The target is a bacterial protein annotated as the addiction module antitoxin RelB, possibly just one domain of it. The binder is a nanobody.

Target sequence: MAVTFTVRYHSKVVADDIPALSPTWKERVRGAVESKLTLTPENYGKPLRQSLHGYRKLRVGDYRVVFRIERETVYVLAILHRSVVYKKAEERVKGKTF

Starting nanobody: QVQLQESGGGLVQAGGSLRLSCAASGSTIGIIYMGWYRQAPGKEREQVAGIRSNGITNYADSVKGRFTISRDNDTVYLQMNSLKPEDTAVYYCAAERPVGPWSDRIIRYWGQGTQVTVSS

Structure prediction before any mutation:
């Protein structure tokens, strides 16, 4: 029986990031999160450094899903275009928690 | 389940000012919009002002320049200046959030309302 990870989203992901996605990108990113991060999240994403140490970055086309894994939960910090994701993710890690 | 509690209503003379507050509690993660509506006796509830999670605001034409909406975390404020008798109404706080993180469906929550009465 495979372990299923729970995915939790940062408040700004729910309020800002996801609503800003086009319907097509919303479907693609949702699919990637639900297919890759709920079963074997440790197999995905490139580890991040500096202020984002402990987080990983999953590539979905021009977008990046910044997440970390803790026990059986995946915490999604950001879902943003590659051009802005690092800076905005850094701002969030210092703010409100999940 | 989001609970909204309004305060700051009351009786004021025309030309006066009032500041309404609305505190959100409960499942407030993911609120994308908070705002104020009002309803005078015998009239439909109408939007007064709103503020999105990204800071963008909107106002009814009838209150532009007199009312200012602002937000601090899960509390939204409505500063009402130069009040007129036609501003008399019950003012309701509203908050909106998606049904789920990926849903296009929105749930809107309402406060119980606070009475604002502007005397001549």

The site is largely helical, taking in target residues S11, V14 to A20, K26, V29 and R30, with Y9 and I79 contributed by strands. At the start, the nanobody's CDR1 rests I29 on S11 and I32 on A15. In CDR2, S53 hydrogen-bonds to D16 and the backbone of A15. In CDR3, P101 lies against Y9, W102 sits among several target side chains, and D104 forms a salt bridge with K26. Numbering runs sequentially along each chain and follows no antibody scheme.

All structures, gains, losses and ties described here are computed, not measured. Each variant is made from the current lead and compared with it, and every change is to the nanobody.

I29Y is predicted to boost binding. Isoleucine packed only against the target's S11, whereas tyrosine also reaches Y9 and V14 and hydrogen-bonds to the Y9 backbone. A ring tipped with a hydroxyl seems to suit a patch offering both nonpolar surface and exposed backbone. Y29 is carried forward.

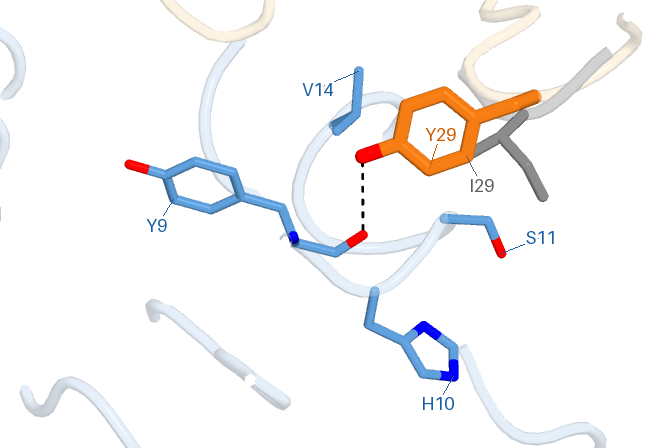
I29Y beside target residues Y9, H10, S11 and V14, with the old side chain gray, the new one orange and the target blue. These views use one predicted model apiece and draw its polar contacts as dashes; the discussion ignores those that don't recur across predictions.

With R52N/S53D, the modelled interaction gets much weaker. R52 had no steady contact, but S53 bonded to the target's A15 and D16, and the variant has no reliable placement. Losing a positive charge while adding a negative one near D16 could be unfavorable, though neither change is tested alone.

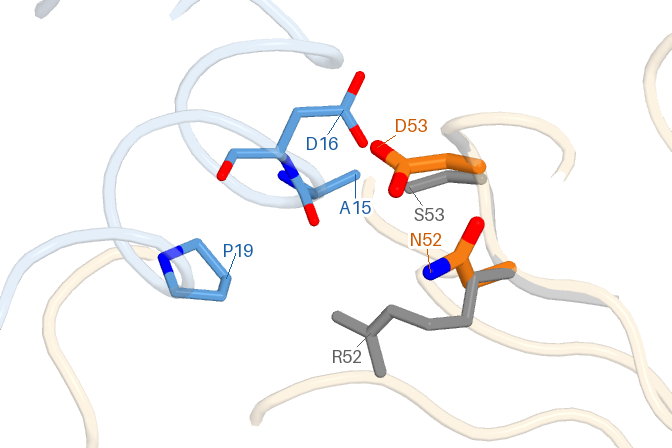
R52N/S53D laid onto the earlier pose, near target residues A15, D16 and P19.

Y29W comes out about level in the prediction. Tryptophan keeps the target's V14 but gives up S11 and Y9, including the hydrogen bond. The nanobody's P98 now packs on V14, which may compensate. The lead keeps tyrosine.

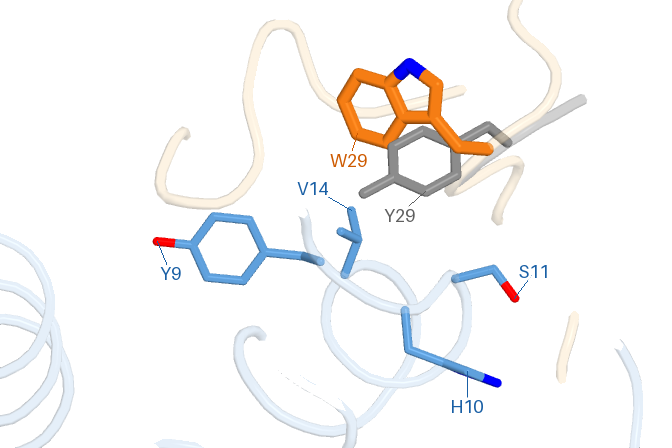
Y29W with target residues Y9, H10, S11 and V14.

D104T leaves predicted binding essentially unchanged. Threonine only grazes the target's K26, so the salt bridge goes, as does the bond from the nanobody's S53 to A15. The charge pair apparently adds little, as is common when water competes for both partners. D104 stays.

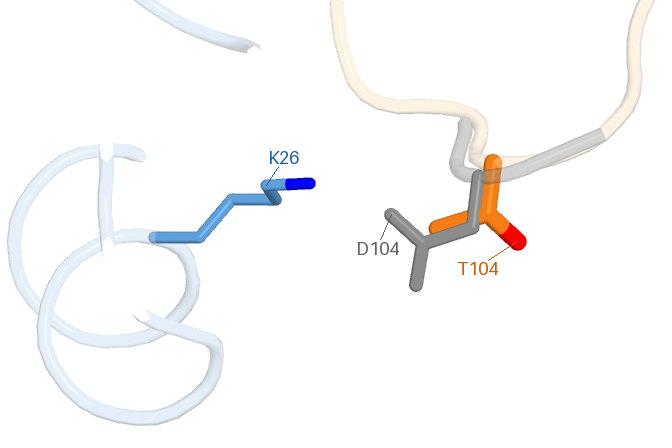
D104T next to the target's K26.

G30R is predicted to diminish binding sharply. Glycine only skimmed the target's V14 and A15, and with arginine no dependable pose emerges. There may be no room for a side chain, or the loop may need a backbone shape that glycine allows.

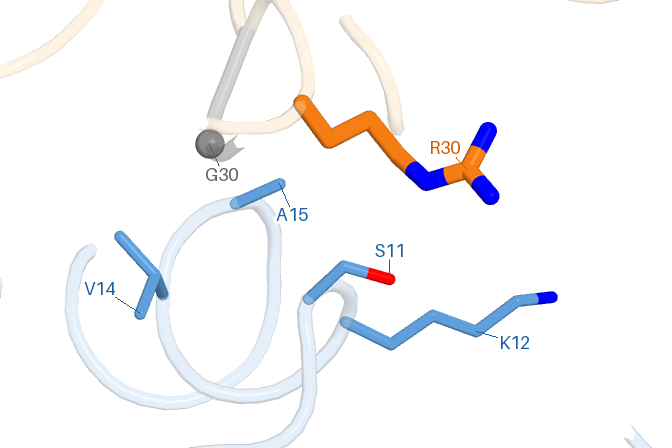
G30R with target residues S11, K12, V14 and A15.

P101F comes out behind in the prediction. In the current lead, proline packs against the target's Y9 and V14, while the phenylalanine variant's position is uncertain. A larger hydrophobic group probably cannot replace the compact fit and backbone restraint of proline.

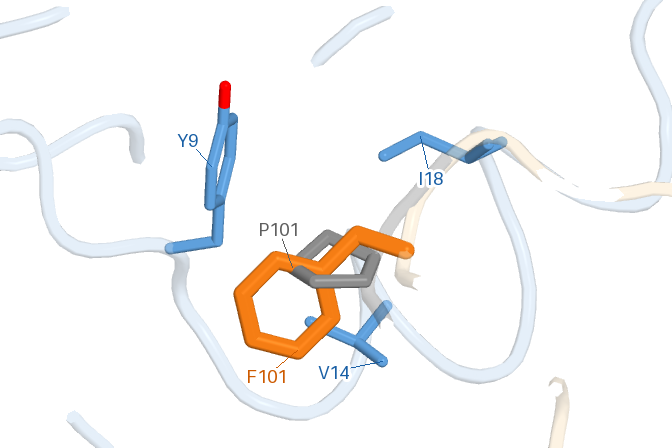
P101F with target residues Y9, V14 and I18.

For I31Y/W102Q, the modelled interaction is far weaker. I31 merely brushed the target's A15, but W102 hydrogen-bonded to Y9 and packed against Y9, I18, K26, V29, R30 and I79. The variant cannot be placed with confidence. Removing the indole from this largely nonpolar pocket is the likelier cause, although I31Y may contribute.

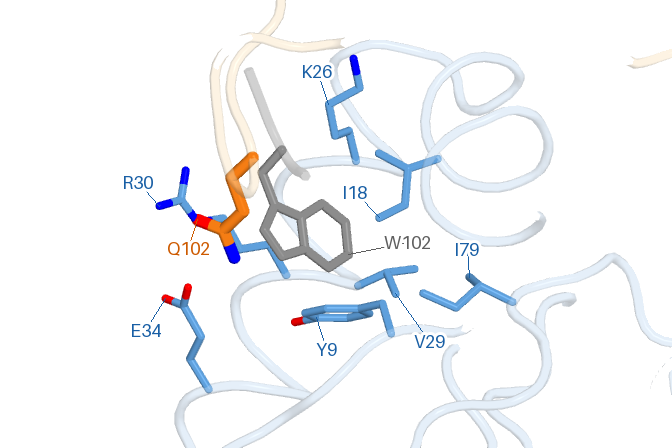
W102Q laid onto the earlier pose, among target residues Y9, I18, K26, V29, R30, E34 and I79.

P98G falls far behind in the prediction. This proline only lightly touched the target's V14, yet with glycine the complex has no convincing arrangement. So slight a contact hardly explains the loss, and proline may instead be holding CDR3 in shape.

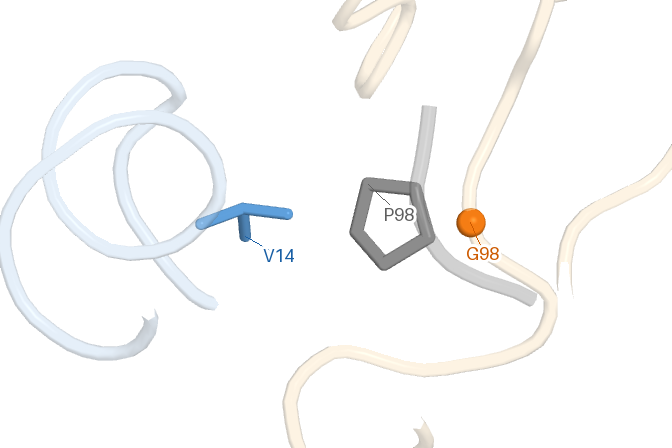
P98G beside the target's V14.

I32F makes the modelled interaction stronger. Both side chains pack on the target's A15, so the differences lie elsewhere: the nanobody's G30 backbone gains a hydrogen bond to S11, P98 packs on V14, and S53 loses its bond to A15. The benefit may come from a small reseating of the loops. F32 joins the lead.

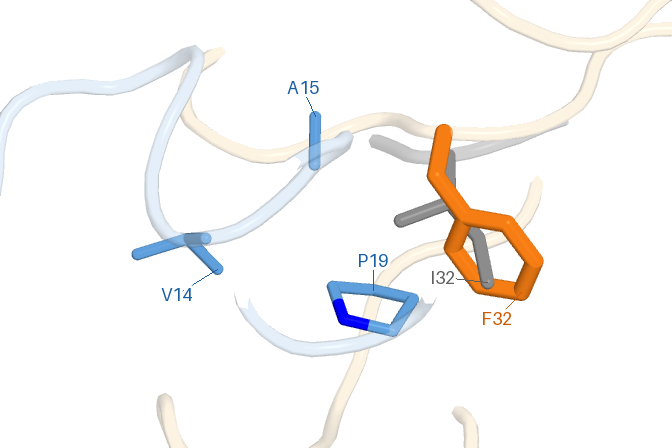
I32F with target residues V14, A15 and P19.

S53Y is predicted to diminish binding. Serine's hydrogen bond to the target's D16 disappears, and tyrosine finds no steady contact in exchange. The nanobody also loses its Y29 and G30 contacts with S11 and its P101 contact with V14, suggesting that the ring unsettles the pose in this setting.

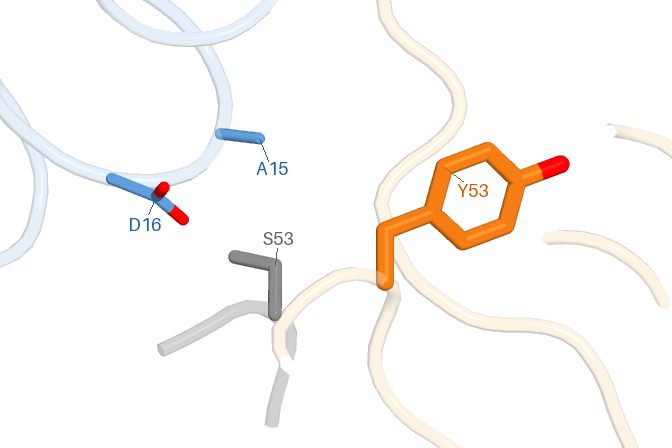
S53Y near target residues A15 and D16.

G30D weakens the modelled interaction greatly. Glycine's backbone was bonded to the target's S11, and the aspartate variant yields no trustworthy pose. Since both charges fare badly here, space or backbone geometry is a likelier constraint than the sign of the charge.

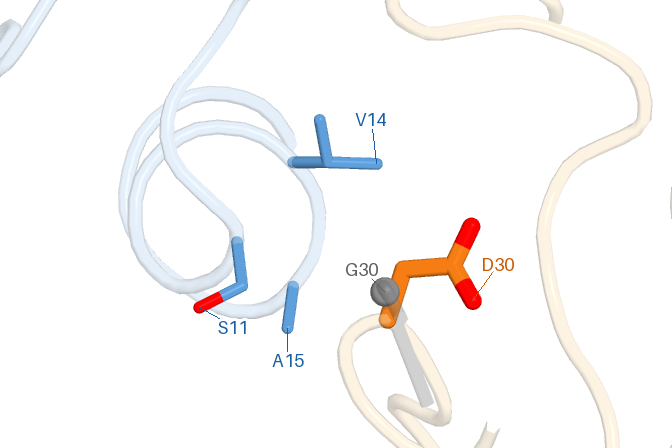
G30D with target residues S11, V14 and A15.

Y29F comes out behind in the prediction. In the current lead, tyrosine bonds to the target's Y9 backbone and packs on Y9, H10, S11, V14 and F98. Phenylalanine retains only S11 and V14. The hydroxyl appears to help seat a ring of this size, although the larger tryptophan managed without that bond.

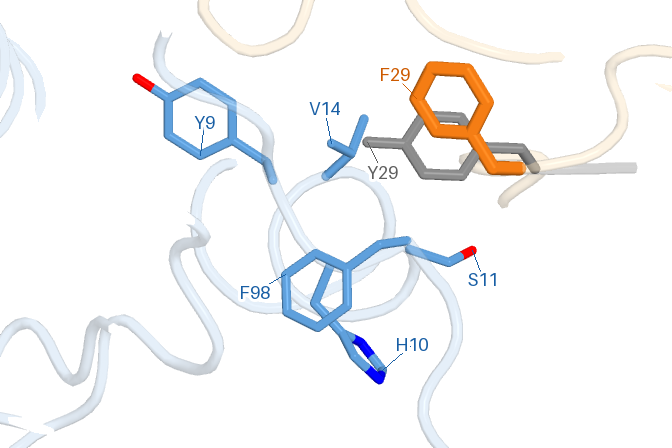
Y29F with target residues Y9, H10, S11, V14 and F98.

S53Y/N54H is predicted to boost binding. Serine's bond to the target's D16 is lost, but tyrosine now lies across D16, P19 and A20, and histidine packs on D16, which asparagine scarcely reached. The nanobody's Y29 lets go of the target's F98. As S53Y alone was unfavorable, histidine seems to let the tyrosine settle on the helix. Both changes are kept.

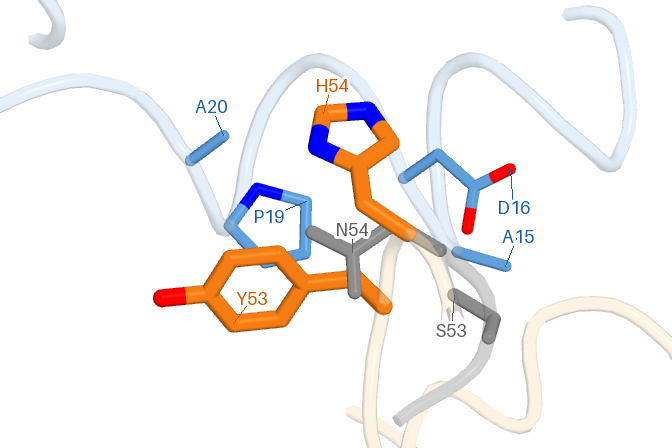
S53Y/N54H with the old nanobody laid onto the new pose, beside target residues A15, D16, P19 and A20.

With G100S/I106T, the modelled interaction gets stronger. Neither position holds a steady target contact before or after, but the nanobody's H54 gains a backbone hydrogen bond to the target's D16. An indirect effect through CDR3 shape is possible, and the two changes cannot be separated. Both pass into the lead.

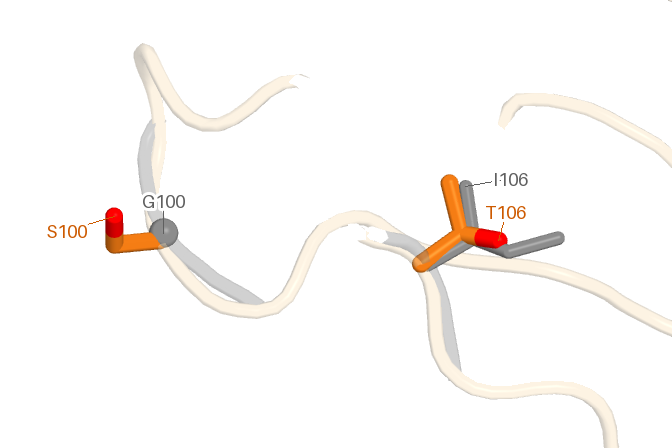
G100S/I106T, with no target residue close enough to be drawn.

P101S is predicted to diminish binding substantially. Proline's packing on the target's Y9 and V14 gives way to glancing contacts with those residues and I18. Serine is smaller, polar and more flexible, and together with the phenylalanine result this points to a need for proline's particular shape.

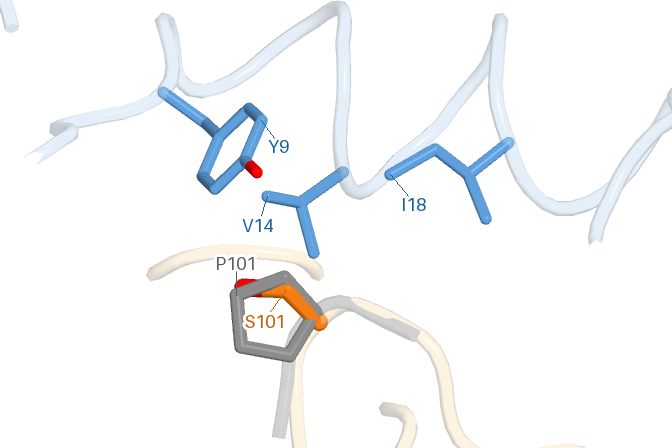
P101S with target residues Y9, V14 and I18.

H54N comes out far behind in the prediction. Histidine's packing and backbone bond with the target's D16 shrink to a faint touch, and the nanobody's Y53 loses D16, P19 and A20. This isolates histidine's contribution and supports the idea that Y53 depends on it.

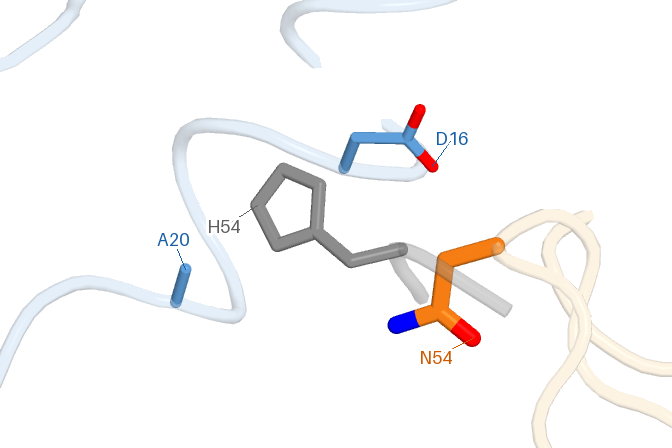
H54N near target residues D16 and A20.

F32S strengthens the modelled interaction. Phenylalanine was packing on the target's A15 and P19, and serine keeps only A15. However, the nanobody's Y29 regains the target's F98, and the G30 backbone bond to S11, which had lapsed, returns. That bond also appeared with I32F, so the seating of CDR1 may matter more than side-chain size at position 32. S32 is carried forward.

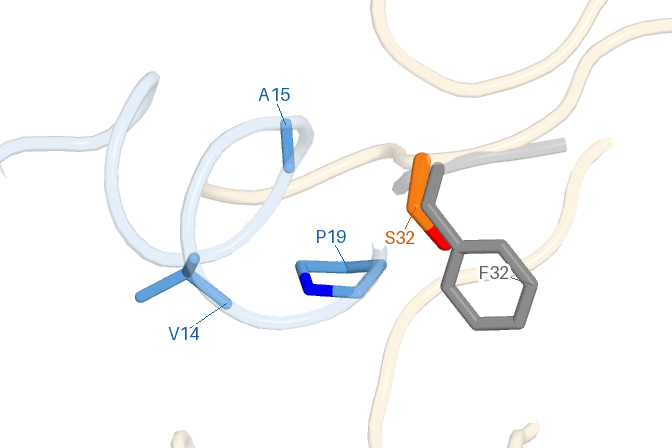
F32S with target residues V14, A15 and P19.

Y29I is predicted to diminish binding markedly. Tyrosine's bond to the target's Y9 backbone and its packing on H10, V14 and F98 all vanish, leaving only S11. The shorter, branched side chain evidently cannot span this patch, in agreement with the opposite change made earlier.

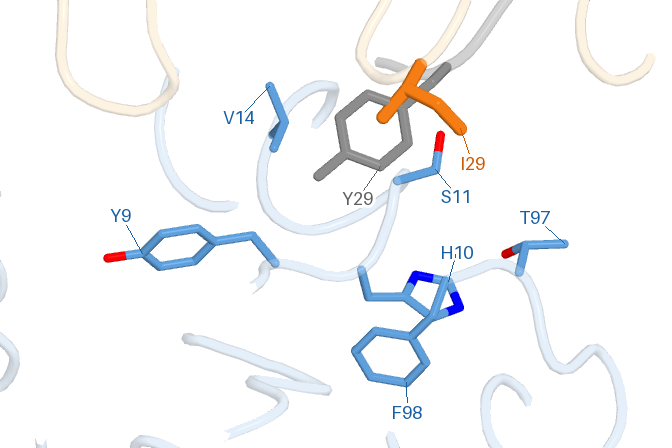
Y29I with target residues Y9, H10, S11, V14, T97 and F98.

The best design overall carries I29Y/I32S/S53Y/N54H/G100S/I106T. It comes out far ahead of the start in the prediction, with a confidently modelled interface.

Final nanobody: QVQLQESGGGLVQAGGSLRLSCAASGSTYGISYMGWYRQAPGKEREQVAGIRYHGITNYADSVKGRFTISRDNDTVYLQMNSLKPEDTAVYYCAAERPVSPWSDRTIRYWGQGTQVTVSS

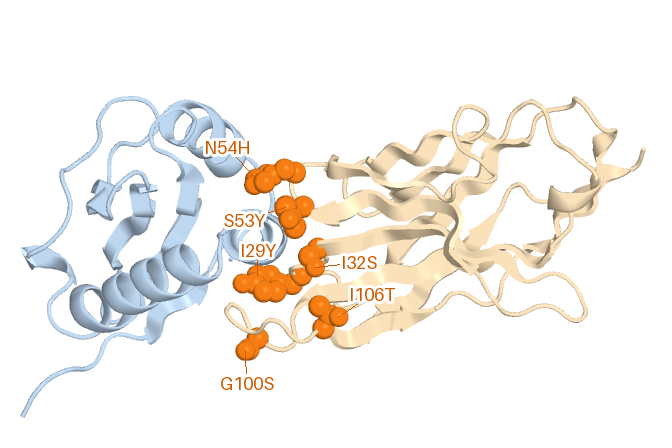
The final complex, with the target pale blue, the nanobody pale orange and side chains that differ from the start shown as orange spheres.

The predictions favor a nanobody that engages this target with all three loops. CDR1 does well with tyrosine at 29, reaching the target's Y9 backbone and covering H10, S11, V14 and F98. Tryptophan was comparable when tried, while phenylalanine and isoleucine were poorer. Position 30 favors glycine, whose backbone bonds to S11, and a small serine suffices at 32 against A15. In CDR2, Y53 and H54 work as a pair over the target's D16, P19 and A20.

In CDR3, the predictions favor prolines at 98 and 101 by the target's V14, and W102 appears to anchor the pocket between Y9 and I79, though it was never changed alone. S100 and T106 help as a pair without steady target contact, and the salt bridge to K26 looks dispensable. The changes to avoid are charged side chains at 30, replacement of either proline, Y53 with asparagine at 54, and the combinations R52N/S53D and I31Y/W102Q.